The target was a cupin domain-containing protein from a Chloroflexota bacterium, possibly a single domain of it. Its site consisted mostly of strands and their neighbouring loops.

Target sequence: MSGSVEQRLRAEAEHCYQWSNGPGAEYAVHTHPYRKILYVERGGITFTPTAGAAIVMRAGDRVDLPANTPHGAVVGSDGVVCWEGRAKAAEP

Starting minibinder, 93 residues: GKLFAKLLGKLSPEERKHAQEALKIIRRHHSESKRRLQEAKKKGLSRRERVKEAQSIWNEAREKIMDELFEEGYSFAEKIAEVIDEMYNELFN

This is the structural model for those sequences.
Amino acid sequence: MSGSVEQRLRAEAEHCYQWSNGPGAEYAVHTHPYRKILYVERGGITFTPTAGAAIVMRAGDRVDLPANTPHGAVVGSDGVVCWEGRAKAAEP
Amino acid sequence: GKLFAKLLGKLSPEERKHAQEALKIIRRHHSESKRRLQEAKKKGLSRRERVKEAQSIWNEAREKIMDELFEEGYSFAEKIAEVIDEMYNELFN
């Protein structure tokens, strides 16, 4: 088997951690001051940027959320388990 | 409290030396979330809207706690994430 979503995340991001949430949980529109990489390990989640199309994600899917991009999210009907981290900065 | 005991149970003796500072970070964001929940109750939201707002407030707090723990350089931040995830899922699931 190729690497787990955790292994793939750790290859390109730092400050990595796993989290989960139950069906239908919502995240209000917010920003973060870093570029976030997120993989879905199990279940699903839909990210809803305020500008642009919704990003429907299922197990194995990856998203790259640029810094300071307003977005919300809705957890799918089966809940979700995600691994996320902060994209590694380019060398100075 | 129960959160503190559970956290200590996952930490090595060396990690426990920093547990009180990490707990201050967690408590600060928890207190802010409680303040936001009190303010949200004043908005005249429906029951469903209040549940969604509460979930969002707590989800944001979890992210801020993790960001701050990693910025402070705590090597055990992932162990804390596990405890926080268990706690919040018990509250909402």

The binder's third and fourth helices faced the target's aromatic Y17, W19, Y27 and Y34 and its charged R10, E26, K36, E84 and R86. All structures and binding outcomes here were computed, and none was measured.

The first design made M66→I and N93→H. M66, in helix 3, lay against target Y17, while terminal N93 grazed target N21, G22 and P23. The predicted effect on binding was unfavorable, and the start remained the baseline. I66 still met target Y17, and H93 had no stable partner. The branched isoleucine may have fitted less well, but the contacts offered no clear explanation.

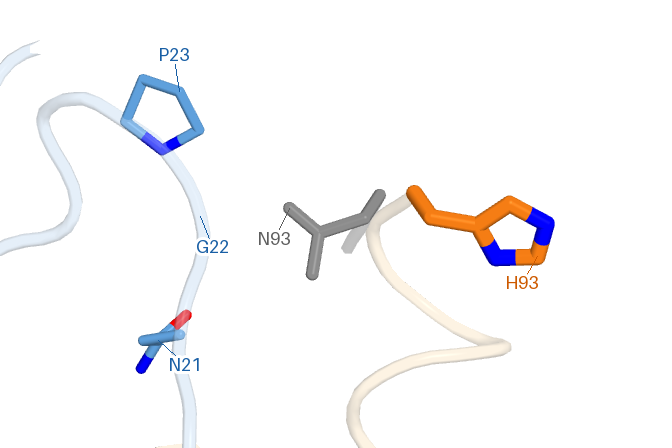
N93→H, with the old side chain in gray, the new one in orange, and target N21, G22 and P23 in blue. The close-ups each come from a single predicted structure, whose polar contacts are dashed; the description keeps to bonds found in a majority of the models.

K52→R and F70→P both altered helix 3, where K52 formed a salt bridge with target E26 and F70 rested on target H15 and Y17. The computed outcome was a large loss. The binder could not be placed reliably, plausibly because proline disrupted the helix and removed an aromatic contact.

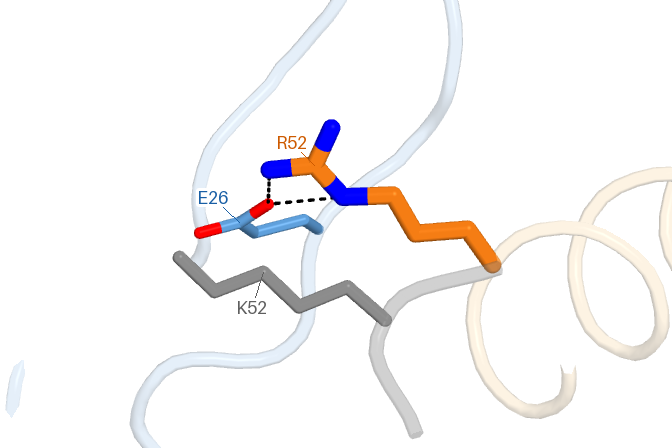
K52→R beside target E26.

The next design combined F70→N, A81→L and N93→T. F70 and helix 4's A81 shared target Y17, and N93 skimmed the turn around target G22. Predicted affinity sank far below the baseline, and no dependable pose emerged. Asparagine may have been too polar for the aromatic patch, or leucine too bulky for alanine's space.

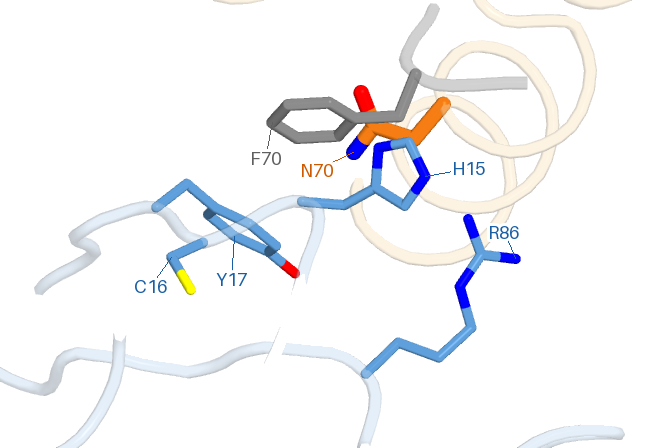
F70→N with target H15, C16, Y17 and R86.

S56→H and D67→W enlarged two helix 3 residues, which hydrogen-bonded to the target's A28 backbone and to its Y34, respectively. The binding prediction was unfavorable. H56 lost steady contact, and W67 leaned on target P33 and Y34 without the hydrogen bond. Binder Q55, N59 and D85 also shed contacts, suggesting that the added bulk disturbed the wider fit.

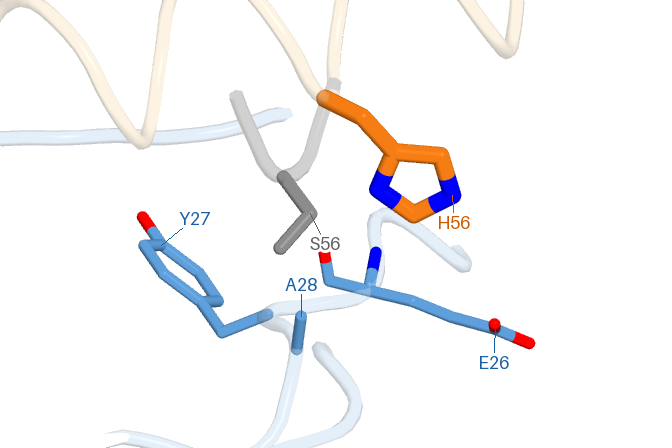
S56→H near target E26, Y27 and A28.

G1→N, N59→G and D85→S came next. G1 had no partner, while N59 in helix 3 hydrogen-bonded to target N21 and the E26 backbone and touched target Y27. D85 in helix 4 engaged target W19 and S20. The modelled outcome was an improvement, and all three edits entered the baseline. The pose shifted: G59 only brushed the target, S85 bonded to the target's Q18 backbone, and binder K52 reached target G24. Binder Q55 traded target A25 for N21 and G22. Smaller side chains may have allowed this reseating, though no edit was isolated.

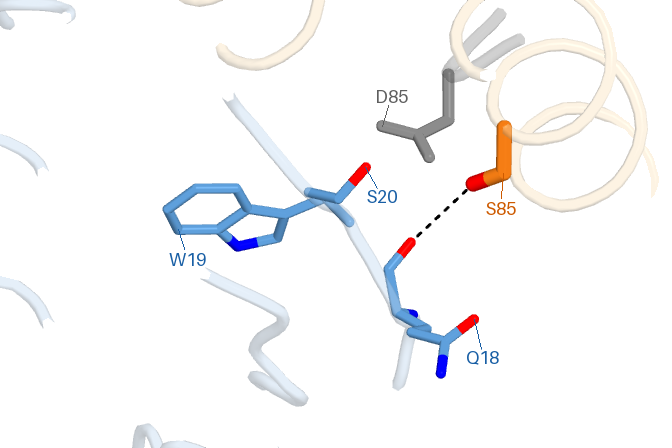
D85→S alongside target Q18, W19 and S20.

R62→V, E63→K, D67→L and E78→R changed four charged residues. R62 touched target W19 and S20, E63 engaged target H30, H32 and K36, D67 bonded to target Y34 and R86, and E78 paired with target R10. Expected affinity fell far below the baseline, with no trustworthy pose. The two charge reversals probably set positive side chains against target K36 and R10.

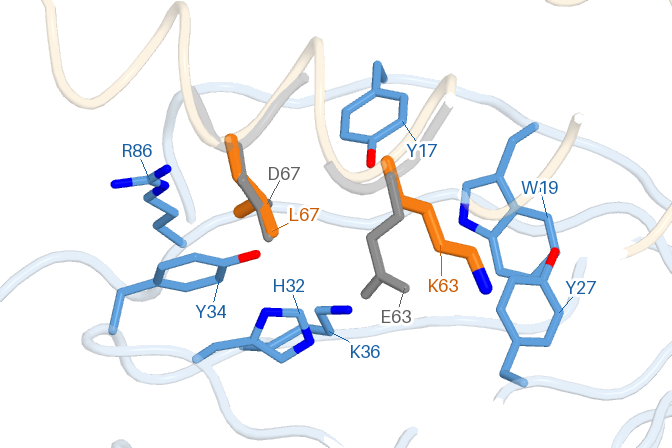
E63→K and D67→L laid onto the earlier pose, with target residues including H32, Y34, K36 and R86.

E60→D and E72→K were tried in helix 3. E60 lay on target Y27 and bonded to the target's A28 backbone, whereas E72 had no lasting contact. The computed call was unfavorable. D60 merely grazed target Y27, suggesting that aspartate, one carbon shorter, lacked the necessary reach, although the charge reversal at 72 could also have mattered.

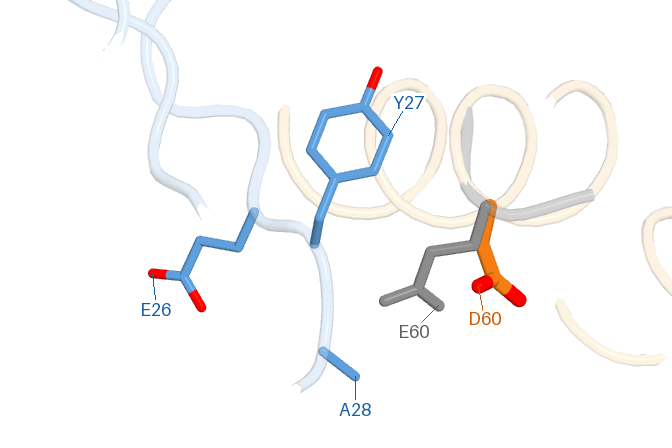
E60→D with target E26, Y27 and A28.

Q20→K, E21→D and H29→Y in helix 2 were joined by S75→P in a loop. None of the old residues steadily touched the target. Predicted engagement improved, and the four edits were carried forward. The new residues made no steady contacts either, so the interface did not explain the gain. Proline may have stiffened the link between the two binding helices.

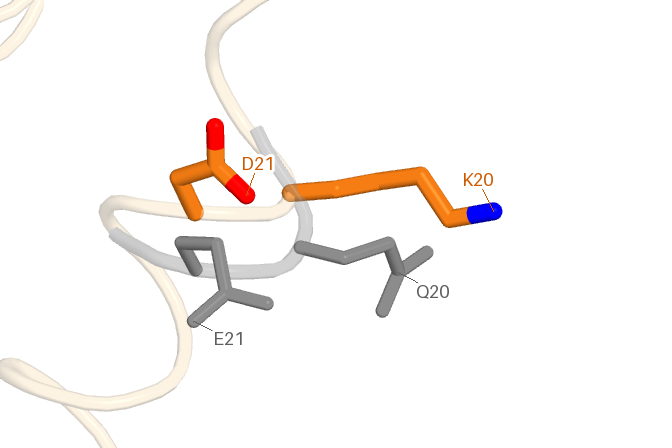
Q20→K and E21→D, with no target residue close enough to draw.

K43→R and K52→R each preserved a positive charge. K43 in helix 2 had no target partner, while K52 touched target G24 and paired with target E26. Modelled affinity stayed about level, and the baseline was kept. R52 retained the contact with target G24 but not the salt bridge, which therefore seemed to contribute little.

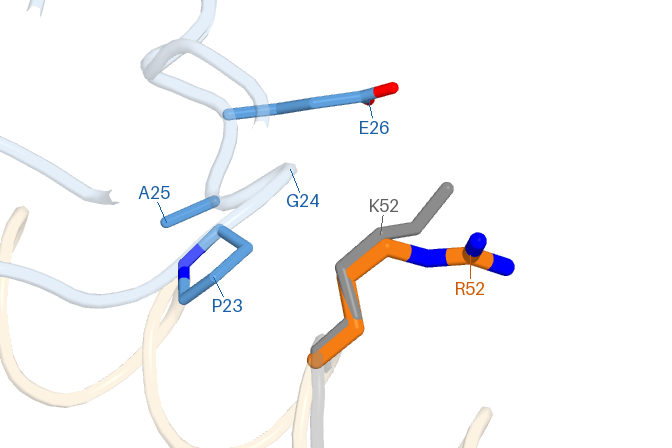
K52→R near target P23, G24, A25 and E26.

Another design carried F70→A, N89→D and F92→N. F70 covered target H15 and Y17, N89 in helix 4 touched target W19 and bonded to S20, and F92 in the tail lay on target S20 and N21. The predicted effect was unfavorable. A70 lost the ring contacts, bonding to target R86 through its backbone, while binder D67 and E71 lost their bonds to that arginine. D89 still bonded to target S20, and N92 bonded to target N21. These polar contacts apparently did not replace the lost packing.

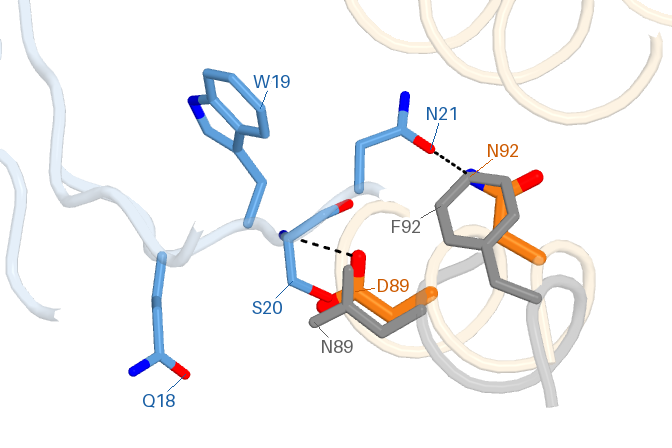
N89→D and F92→N with target Q18, W19, S20 and N21.

Q55→F, R62→M and N89→L made three polar positions hydrophobic. Q55 touched target N21 and G22, while R62 and N89 both met target W19 and hydrogen-bonded to S20. The computed outcome was a loss. Packing spread, with F55 adding target P23 and A25, M62 adding target Y17, and L89 adding target Q18. However, the hydrogen bonds to target S20 vanished, and they were probably worth more than the added nonpolar contact.

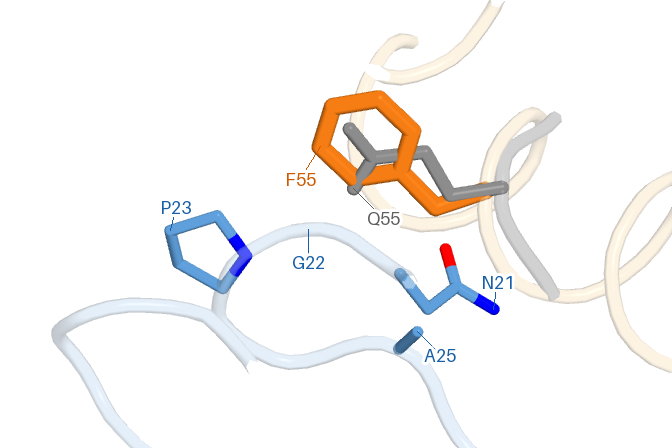
Q55→F beside target N21, G22, P23 and A25.

E60→W, M66→W and F70→Q ran along helix 3, replacing residues that touched target Y27, A28, Y17 and H15. Predicted affinity dropped far below the baseline. No reliable binding arrangement was found. Two tryptophans may have overcrowded the face just as it lost its phenylalanine.

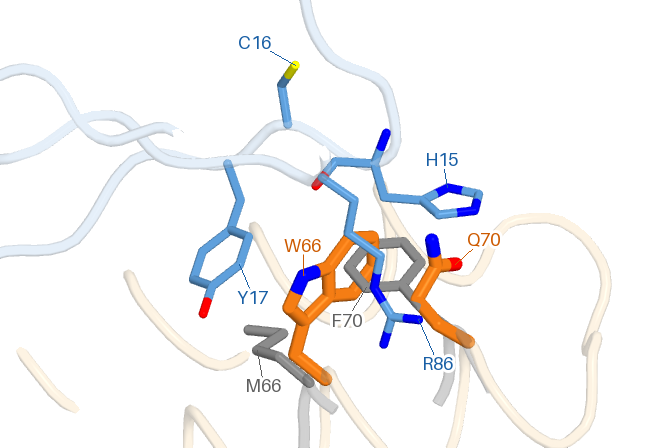
F70→Q and M66→W laid onto the earlier pose, with target H15, C16, Y17 and R86.

M66→F was paired with E78→L. M66 sat against target Y17, and E78 in helix 4 formed a salt bridge with target R10 and a hydrogen bond to the target's H15 backbone. The binding prediction was strongly unfavorable. F66 still met target Y17, but L78 only skimmed target C16 and Y17. Leucine's inability to make either polar interaction was the likelier cause, though the ring at 66 may have contributed.

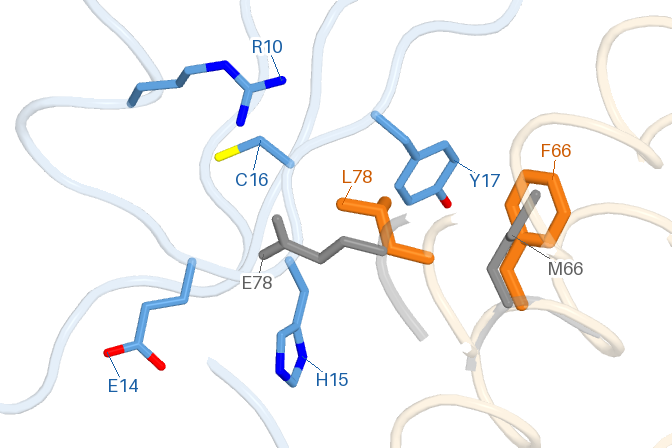
E78→L and M66→F with target R10, E14, H15, C16 and Y17.

E60→S, R62→Q and F70→L followed. The old residues engaged the target at Y27 and A28, at W19 and S20, and at H15 and Y17, respectively. The modelled outcome was a loss. S60 and Q62 kept only glancing contacts, and L70 touched target H15 and R86 but left Y17. Binder D67 gained a salt bridge to target R86, which apparently could not offset several lost hydrogen bonds to the target's backbone.

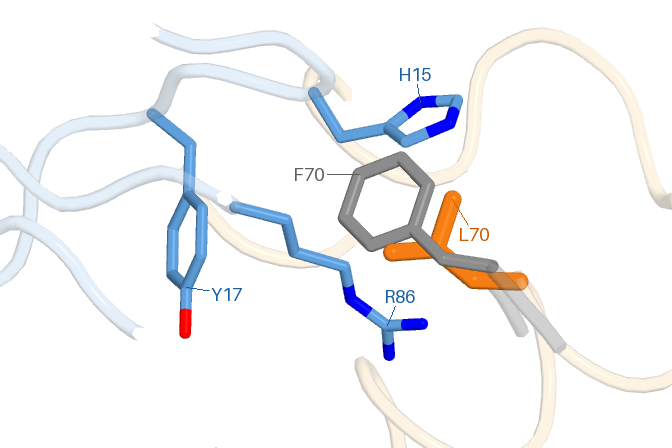
F70→L among target H15, Y17 and R86.

E63→T and E78→H replaced two acids. E63 engaged target H30 and K36, though it lay near the like-charged target E84, and E78 held target R10 and H15. Expected affinity sank below the baseline. T63 just brushed target Y27, as H78 did target C16, and binder D67 now lay near target E84. Losing both salt bridges was the likely cost.

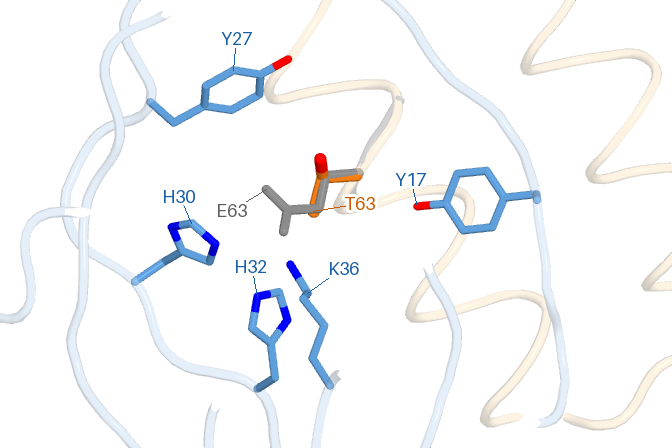
E63→T with target Y17, Y27, H30, H32 and K36.

V51→I and F92→P were tried together. V51 in helix 3 had no steady partner, and F92 rested on target S20 and N21. The computed call on binding was favorable, and both edits joined the baseline. Neither new residue held a contact, leaving the gain unexplained by their interactions with the target. A stiffer tail or better packing within the binder may have helped.

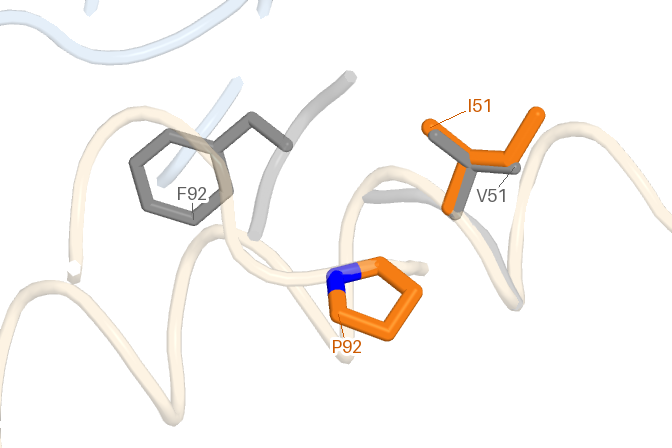
F92→P and V51→I, with the old binder laid onto the new pose and no target residue close enough to draw.

G59→N, E60→Q and F70→L returned to helix 3. G59 grazed target N21 and Y27, E60 held target Y27 and A28, and F70 covered target H15 and Y17. The predicted outcome was a large loss. N59 pressed on target Y27, Q60 scarcely reached target A28, and L70 kept only target H15. The pose shifted, and binder K52 and Q55 lost the contacts gained when glycine arrived. This suggested that a side chain at 59 obstructed that seating, though the other edits could have shared the blame.

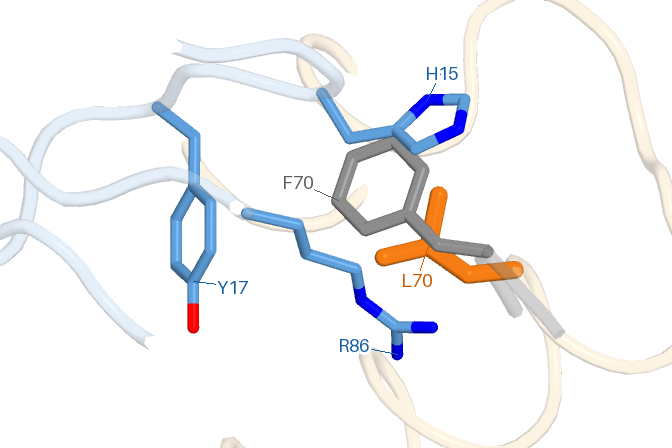
F70→L with target H15, Y17 and R86.

The best design was the baseline reached with V51→I and F92→P, which also carried G1→N, Q20→K, E21→D, H29→Y, N59→G, S75→P and D85→S. It was predicted to bind far better than the start, with a confidently modelled interface.

Final sequence: NKLFAKLLGKLSPEERKHAKDALKIIRRYHSESKRRLQEAKKKGLSRRERIKEAQSIWGEAREKIMDELFEEGYPFAEKIAEVISEMYNELPN

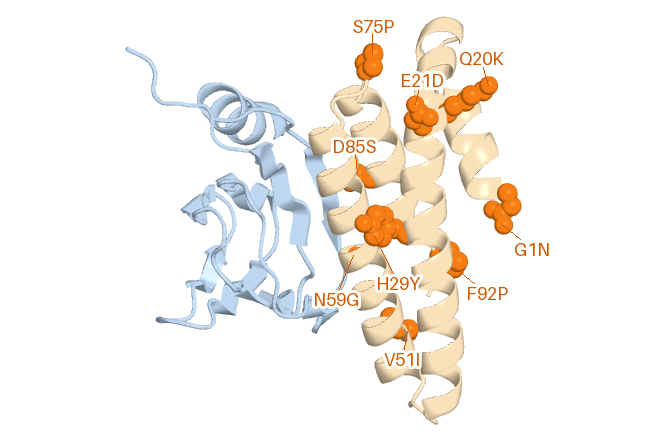
The final complex, with the target in pale blue, the binder in pale orange and side chains that differ from the start as orange spheres.

Because edits always came in groups, the preferences at single positions remained inferences. The predictions favored a compact hydrophobic center, with binder M66 and F70 on target Y17 and F70 also on target H15. Around it they favored acids: binder E63, E71 and E78 facing target K36, R86 and R10, and binder D67 bonding to target Y34. The target's exposed backbone suited polar side chains of suitable length, with binder E60 reaching target A28, binder R62 and N89 reaching target S20, and binder S85 reaching target Q18. Glycine at 59 appeared to leave room for the preferred pose, while position 52 accepted lysine or arginine and position 92 needed no aromatic ring. The predictions disfavored designs that replaced F70, neutralized or reversed the interface acids, shortened E60, exchanged hydrogen bonds for hydrophobic contact, or put tryptophan or proline on the binding face of helix 3.